Design review of an antibody Fv against ribosomal protein bS6

The surface covered by this antibody Fv was a set of β-strands and an adjoining loop on the small ribosomal subunit protein bS6 of Leptospira interrogans serovar Lai. It presented exposed tryptophans among acidic and basic side chains. All structures and binding effects here were computed, and should be read as a model's plausible estimates rather than measurements.

Target sequence: MRNYELTTITRVSSREVAKSEIQETLKKHSVSVTAEEDWGQRKLWHPIKHEEQGIFHHYKCSADPNAIEKVEKEFLINQNILRSMVVRLHG

Starting design: VH: QVQLVQSGAEVKKPGASVKVSCKASGYTFTNVFIHWVRQAPGQGLEWMGRIFVGSGFTKYAPRLQDRVTMTRDTSTSTVYMELSSLRSEDTAVYYCASEKDEYFYWGQGTTVTVSS VL: DVVMTQSPLSLPVTLGQPASISCKSSQSLVDDDLGMSLNWFQQRPGQSPRRLIYQVDDRGPGVPDRFSGSGSGTDFTLKISRVEAEDVGVYYCLQEGYRFSLFGQGTRLEIK

Predicted complex (target, then binder):
């Protein structure tokens, strides 16, 4: 079990669906969310998947490294998720 | 109406610590960033860090990360900034500021003077 | 290290004339720092700062439309279409990043 930061950018038009899909994917792979921050709707420096804005969410979570890899792969193919970034926390 | 009220002026000796408070009122104190920004006499603004109130998650300026700690108490709608190992160059006005979407509100500032 | 550089540092302007302030980042703001935003603040003498522009070109609530922001990549501009006496003060850009944020050094706007 390791601690991670997870940041997701989701489509504005599908924000509720994307949030549900993110939560389902995290649960599916036994990722424990200890904190969630809604950073809101923000402009992107460059378009991502033809979107100029996105909904930013930030998570503090705990998971096995293998679970995080599977989550990242599922997020990569999800059309409602514009981008995700995972950073391992030390300590 | 949104207000940020900061604690009063402080005079400290080098090597001490200072803890400044920032009490928010007039909005829900959960899904906001609180920034800390300081301004030395005659100088520009320096971003010190931010805390997301809901989670308590923090990010600090790289130059200050070893000396600054930001915390919050959601029951009193208050955030705190503590700066340790004070030096004369830490003499400044310290501001808290609340950020949510299009809204950005500043506290009145707290003067901290570090002198021997 | 990333540096935000403003120019000019001092900007004397005749009342009613336009003013333009530049803010440049030493590195592209489209790197791995995902929570990026470029803001402009005004600080009048003896006052706390006030946000004028957020997310590059959006005016904050109650900000007059003579203020506008623009830019992309590393280069950003604040424009005042017609300077008024109340615009005297120091203007700062702020890059908000995922890991940290950084102010420019400030531009002092004065009336000639």
């Amino acid at each position: 079990m390791r601690n991670y930061e997870l940041t997701t950018i989701t489509r504005v038009s599908s924000r509720e669906v994307a949030k549900s899909e993110i939560q389902e994917t995290l649960k599916k792979h036994s990722v424990s969310v200890t904190a969630e921050e809604d950073w809101g709707q923000r402009k992107l420096w460059h378009p991502i998947k033809h979107e100029e804005q996105g909904i930013f969410h930030h998570y503090k979570c705990s998971a096995d490294p293998n679970a995080i890899e599977k989550v990242e792969k599922e997020f990569l193919i999800n059309q409602n998720i514009l981008r995700s970034m995972v950073v391992r926390l030390h300590g | 109406q949104v207000q940020l009220v900061q604690s009063g002026a402080e005079v400290k000796k080098p090597g001490a610590s200072v803890k400044v408070s920032c009490k928010a009122s007039g909005y829900t104190f959960t899904n906001v960033f609180i920034h800390w920004v300081r301004q030395a006499p005659g100088q520009g603004l320096e971003w010190m860090g931010r805390i997301f109130v809901g989670s308590g998650f923090t990010k600090y300026a790289p130059r200050l990360q070893d000396r600054v700690t930001m915390t919050r108490d959601t029951s009193t709608s208050t955030v705190y900034m503590e700066l340790s190992s004070l030096r004369s160059e830490d003499t400044a006005v310290y501001y808290c500021a609340s950020e949510k979407d299009e809204y950005f509100y500043w506290g009145q500032g707290t003067t901290v003077t570090v002198s021997s | 290290d990333v540096v935000m550089t403003q120019s000019p540092l001092s900007l004397p302007v005749t009342l009613g004339q336009p003013a333009s302030i530049s803010c440049k980042s030493s590195q592209s703001l489209v790197d791995d720092d995902l929570g990026m935003s470029l803001n402009w603040f005004q600080q009048r003498p003896g006052q706390s700062p006030r946000r004028l522009i957020y997310q590059v070109d959006d005016r904050g609530p109650g900000v007059p439309d003579r203020f506008s922001g623009s830019g992309s990549g590393t280069d950003f501009t604040l424009k005042i279409s017609r300077v008024e006496a109340e615009d005297v003060g120091v203007y700062y850009c702020l890059q908000e990043g995922y890991r940290f944020s950084l102010f420019g050094q400030g531009t002092r706007l004065e009336i000639k």

Residues were numbered sequentially along each chain, not by an antibody numbering scheme. Each round was built on and compared with the current lead, the best design up to that point.

Round 1. Light-chain Y98I replaced a CDR-L3 tyrosine that hydrogen-bonded to target Glu5 and lay against Trp39, His58 and Met85. The variant was likely a better binder than the starting design and became the current lead. The isoleucine gave up the hydrogen bond and rested on target Thr7, Trp39 and Phe56, while light-chain Met36 gained a backbone hydrogen bond to target Arg42. A compact, branched side chain may have fitted this largely nonpolar patch more easily.

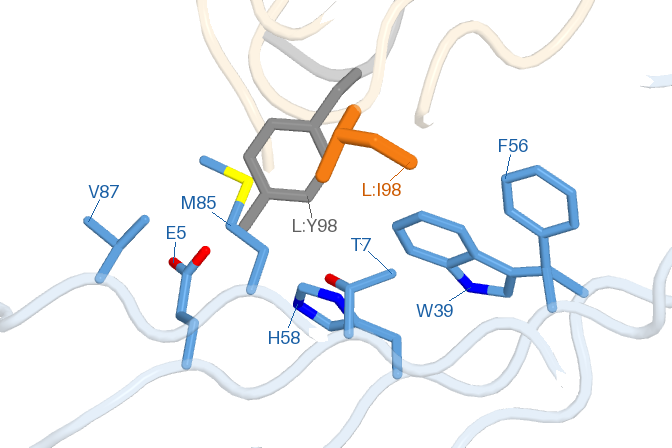
Light-chain Y98I near target Glu5, Thr7, Trp39, Phe56 and His58, with the old side chain gray, the new one orange and target residues blue. The close-ups each come from a single predicted structure, whose polar contacts are dashed; a bond that most other predictions lack is treated as absent in the text.

Round 2. Light-chain M36D changed a CDR-L1 methionine that packed against target Trp39 and Arg42, with a backbone hydrogen bond to the latter. The model predicted improved binding, and the mutation was carried forward. The aspartate only grazed Arg42. Elsewhere, heavy-chain Arg50 gained a salt bridge to target Glu37 and contact with Trp39, while heavy-chain Ser55 lost Glu37 and heavy-chain Phe52 lost Trp39. The benefit possibly came from this rearrangement, since the aspartate itself did little.

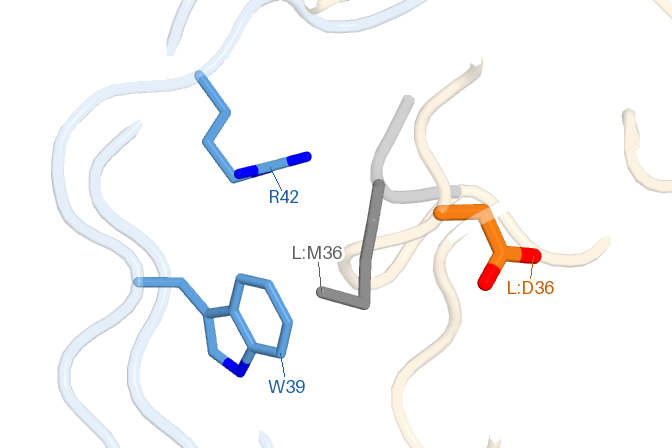
Light-chain M36D beside target Trp39 and Arg42.

Round 3. Light-chain D33L removed a CDR-L1 aspartate that formed a salt bridge with target Arg83. It appeared highly detrimental to predicted binding and was dropped. The leucine merely brushed target Trp45 and Phe56, and light-chain Gln55 lost its packing on target Arg42. Such slight nonpolar contact presumably could not replace a charge pair.

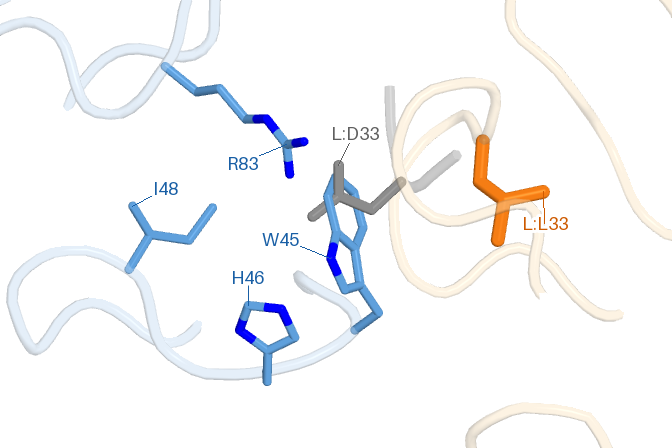
Light-chain D33L with target Trp45, His46, Ile48 and Arg83.

Round 4. Light-chain D31E lengthened a CDR-L1 aspartate that had no consistent contact with the target. Predicted binding was on par with that of the current lead, which was retained. The glutamate found no partner either, so keeping the charge while adding one methylene probably changed little.

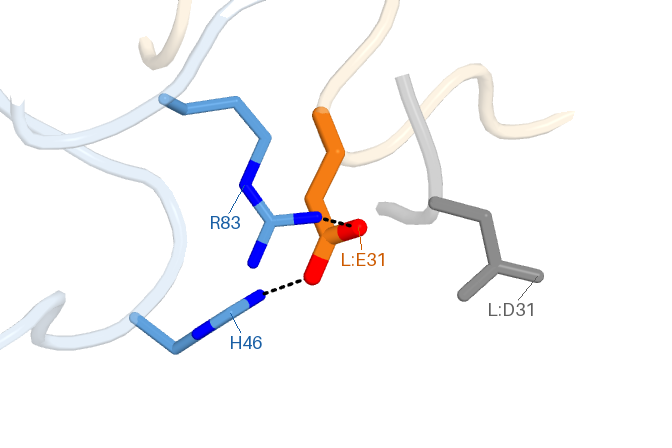
Light-chain D31E with target His46 and Arg83, the old binder laid onto the new pose.

Round 5. Light-chain L29N put a polar amide in place of a CDR-L1 leucine that only skimmed target Trp45. Modelled binding was, tentatively, unchanged, and the lead kept its leucine. The asparagine touched Trp45 just as lightly, which suggested that this position was too peripheral for its polarity to matter.

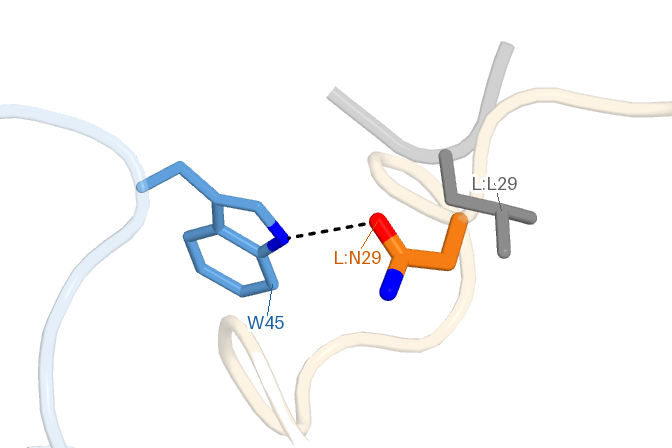
Light-chain L29N next to target Trp45.

Round 6. Light-chain E96R and G97I altered neighbouring CDR-L3 residues. The glutamate had lightly touched target Trp39 and Arg42, and the glycine only Trp39. The model indicated that the pair greatly weakened the interface, and neither was kept. The variant could not be placed reliably on the target. A positive charge near Arg42 or added bulk at the glycine could have been responsible, but the two were not tested separately.

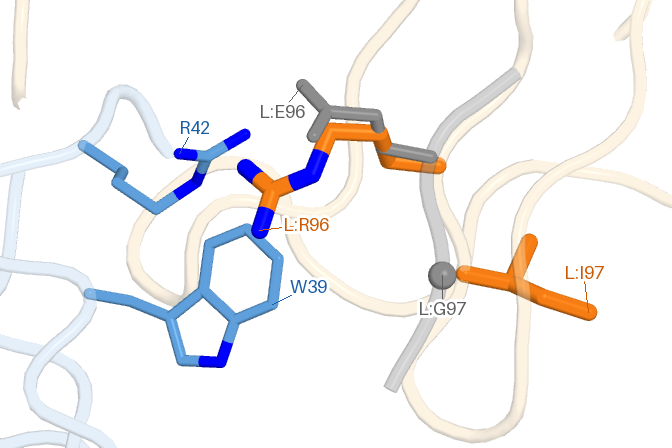
Light-chain E96R and G97I with target Trp39 and Arg42, the variant laid onto the earlier design's pose.

Round 7. Light-chain D32S removed the charge from a CDR-L1 residue that, in the current lead, made no lasting target contact. The variant was likely a comparable binder and was not adopted. The serine also stayed clear of the target. Light-chain Leu29 gained a backbone hydrogen bond to target Trp45 and light-chain Val30 reached target His46, while light-chain Ser37 lost a hydrogen bond to target Arg42. These shifts may have cancelled out.

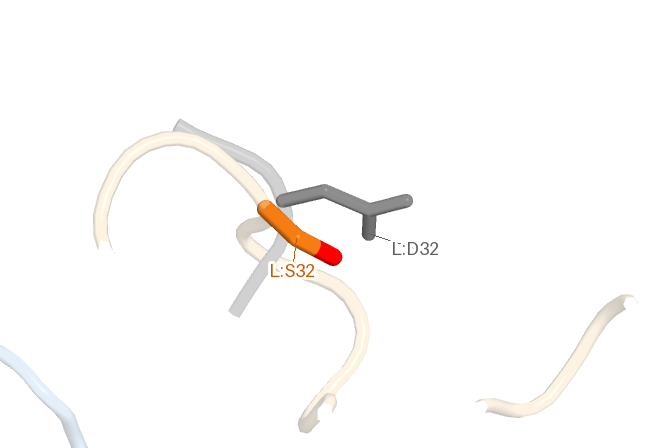
Light-chain D32S, with no target residue close enough to be drawn.

Round 8. Light-chain residues were left alone while heavy-chain S55F enlarged a CDR-H2 serine that sat against target Ala35 and hydrogen-bonded to the backbone of Glu36. The model returned severely impaired binding, so the serine stayed. No dependable pose emerged. A phenyl ring could not make that hydrogen bond and was probably too large for a position so close to the strand.

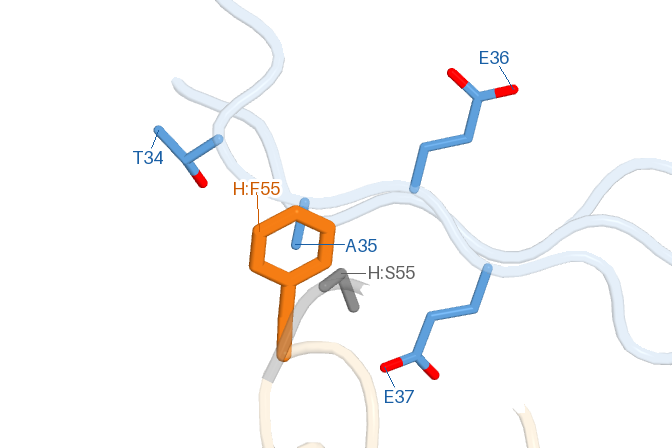
Heavy-chain S55F along target Thr34, Ala35, Glu36 and Glu37.

Round 9. Heavy-chain R50Y replaced the CDR-H2 arginine that paired with target Glu37 and packed against Trp39. It appeared very damaging to predicted binding and was discarded. The model did not settle on a pose. Tyrosine could in principle stack on a tryptophan, but it lacked the positive charge that Glu37 presumably required.

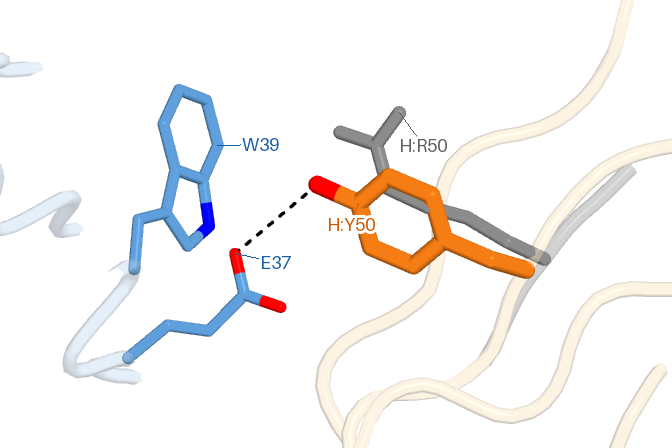
Heavy-chain R50Y beside target Glu37 and Trp39.

Round 10. Heavy-chain F33Y was combined with light-chain G35I. The CDR-H1 phenylalanine had packed on target Glu37 and Trp39, and the CDR-L1 glycine had been in marginal contact with target Arg42 and Phe56. Predicted binding was far worse than that of the current lead, and both mutations were dropped. The tyrosine kept the packing and added hydrogen bonds to both partners, while the isoleucine just reached target Trp45. Light-chain Ile98 traded target His58 for Trp39. These contacts did not explain the loss, and neither mutation could be singled out.

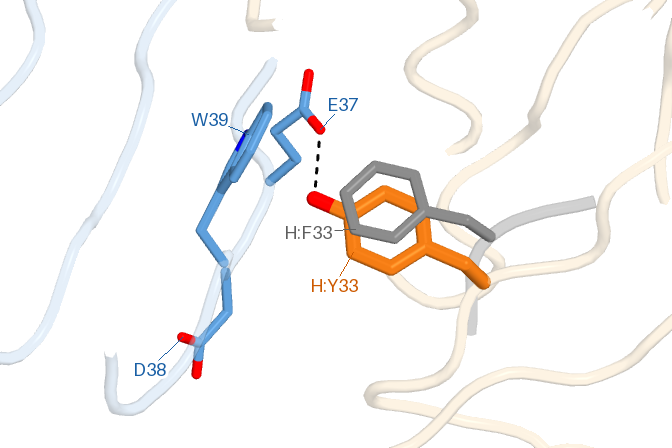
Heavy-chain F33Y with target Glu37, Asp38 and Trp39.

Round 11. Heavy-chain R50F placed a purely nonpolar ring at the arginine that engaged target Glu37 and Trp39. Modelled binding was, tentatively, much reduced, and the arginine remained. As with tyrosine, the binder's placement was uncertain. Both results suggested that an aromatic ring, with or without a hydroxyl, could not stand in for a long cationic side chain.

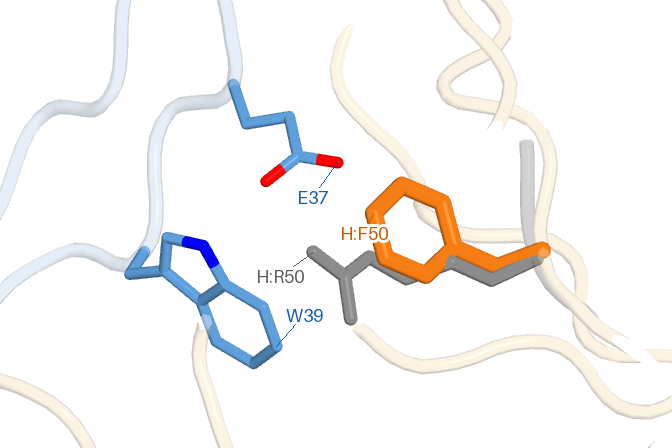
Heavy-chain R50F with target Glu37 and Trp39, the variant laid onto the earlier design's pose.

Round 12. Light-chain Q55H changed a CDR-L2 glutamine that lay against target Arg42 and hydrogen-bonded to the backbone of Lys43. According to the model it weakened the interface sharply, and it was not carried forward. The histidine hydrogen-bonded to Arg42 but lost both original contacts. The shorter, stiffer side chain probably could not reach the backbone as the flexible amide had.

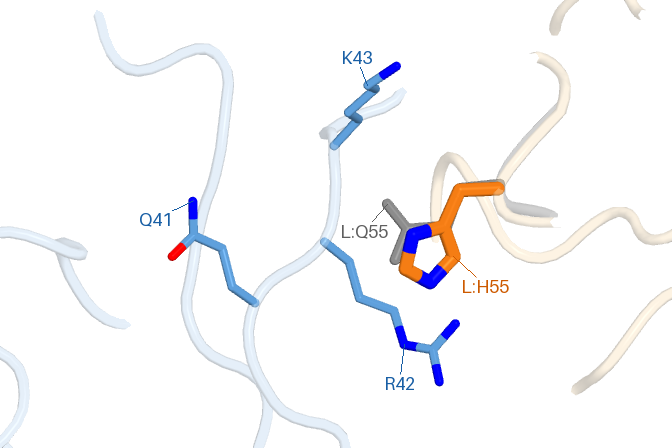
Light-chain Q55H near target Gln41, Arg42 and Lys43.

Round 13. Heavy-chain K59A truncated a CDR-H2 lysine that made a salt bridge with target Glu5 and a hydrogen bond to His58. The variant was likely a far poorer binder than the current lead, which stood. The predicted complex had no trustworthy arrangement. A methyl group could supply neither interaction, so the lysine had probably helped anchor the heavy chain.

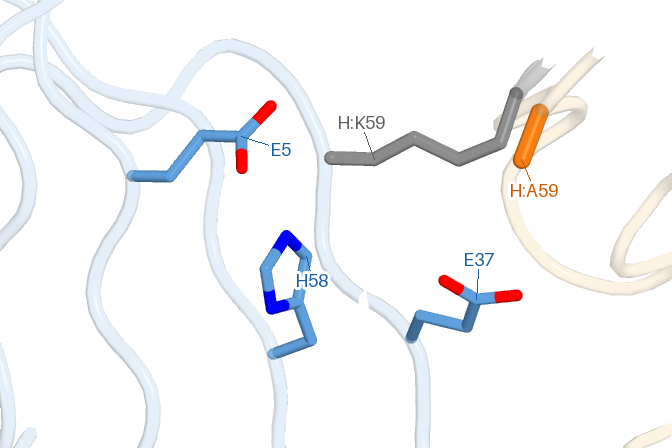
Heavy-chain K59A with target Glu5, Glu37 and His58.

Round 14. Heavy-chain F57R replaced a CDR-H2 phenylalanine that spread across target Ala35, Glu36, Glu37, His58 and Lys60. The model predicted strongly impaired binding, and the mutation was set aside. The arginine formed a salt bridge with target Glu5 but kept only the packing on Ala35 and Lys60, bringing its charge close to that lysine. Heavy-chain Arg50 lost target Glu37 and Trp39, although heavy-chain Ser55 and Phe52 regained their earlier contacts there. Lost packing and charge repulsion plausibly outweighed the new pair.

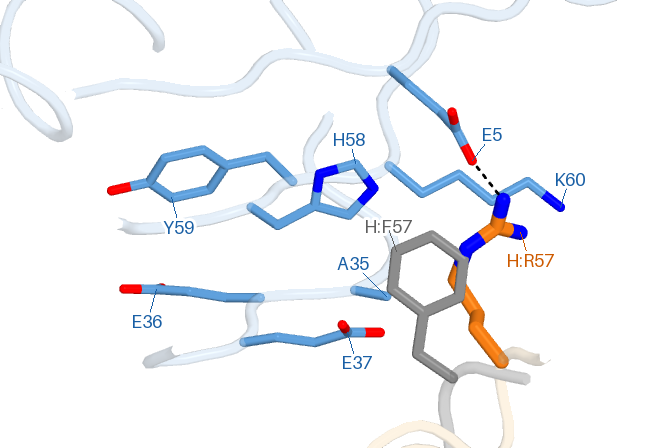
Heavy-chain F57R among target Glu5, Ala35, Glu36, Glu37, His58 and Lys60.

Round 15. Heavy-chain F33Y was paired with light-chain L34I. The phenylalanine had rested on target Glu37 and Trp39, and the CDR-L1 leucine on target Ile9, Phe56 and Arg83. Together the mutations appeared strongly detrimental to predicted binding, and neither was retained. No convincing pose was found. Sharing F33Y with round 10 cast suspicion on the added hydroxyl, but isoleucine's branching next to the backbone could equally have disturbed the light-chain loop.

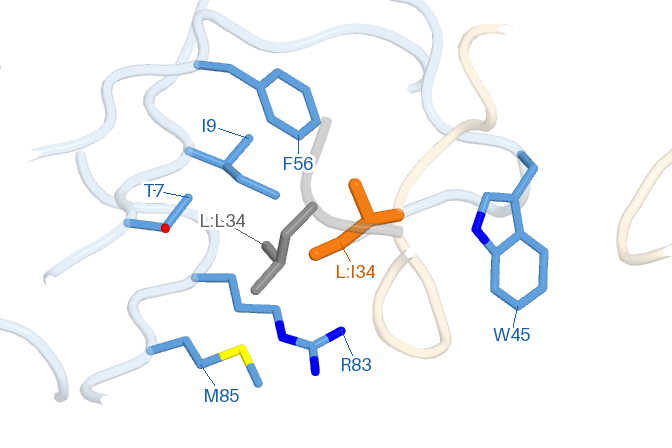
Light-chain L34I with target Ile9, Trp45, Phe56 and Arg83, the variant laid onto the earlier design's pose.

Round 16. Light-chain L29N and D36K were made together in CDR-L1, where the leucine had only skimmed target Trp45 and the aspartate had only grazed Arg42. Predicted binding was far better than that of the current lead, and both were kept. The asparagine made no stable contact. The lysine lay along target Lys43, Leu44 and Trp45, with a backbone-to-backbone hydrogen bond to Lys43, while light-chain Gly35 and Ser72 also gained contacts with Trp45. Since L29N alone had been neutral, D36K was the likelier cause. Methionine, also long, had fared worse than aspartate here, so the gain probably reflected how the loop settled rather than length alone.

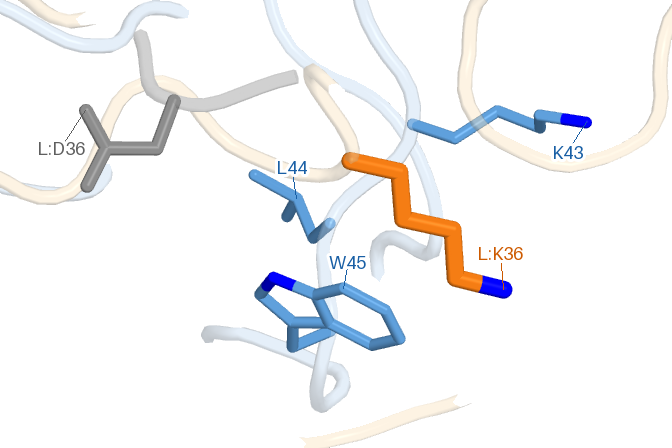
Light-chain D36K with target Lys43, Leu44 and Trp45, the old binder laid onto the new pose.

The round 16 design was the best overall, with a confidently modelled interface and far better predicted binding than the start. It differed from the start by light-chain L29N, M36K and Y98I.

Final design: VH: QVQLVQSGAEVKKPGASVKVSCKASGYTFTNVFIHWVRQAPGQGLEWMGRIFVGSGFTKYAPRLQDRVTMTRDTSTSTVYMELSSLRSEDTAVYYCASEKDEYFYWGQGTTVTVSS VL: DVVMTQSPLSLPVTLGQPASISCKSSQSNVDDDLGKSLNWFQQRPGQSPRRLIYQVDDRGPGVPDRFSGSGSGTDFTLKISRVEAEDVGVYYCLQEGIRFSLFGQGTRLEIK

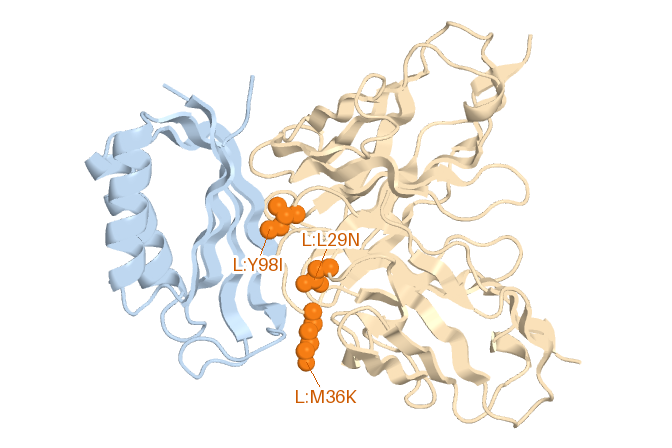
The final complex, with the target pale blue, the binder pale orange and side chains that differ from the start as orange spheres.

On the strands, the predictions favored positive charges at heavy-chain Arg50 and Lys59, facing target Glu37 and Glu5. They also favored a small polar residue at heavy-chain Ser55, a broad nonpolar ring at heavy-chain Phe57, and a compact hydrophobe at light-chain Ile98 against target Thr7 and His58. Heavy-chain Phe33 covered target Glu37 and Trp39, though it was never changed alone.

Around the loop, the predictions favored light-chain Lys36 lying along target Lys43 to Trp45, the amide of light-chain Gln55 reaching the target backbone, and an acid at light-chain Asp33 for target Arg83. Light-chain Asp57 and Asp58 paired with target Lys43 but went untested, while light-chain positions 29, 31 and 32 tolerated the substitutions tried. The changes to avoid, by these predictions, were trading a salt bridge for a nonpolar or aromatic side chain, crowding the strand at heavy-chain position 55, and putting a positive charge beside target Lys60 at the expense of packing.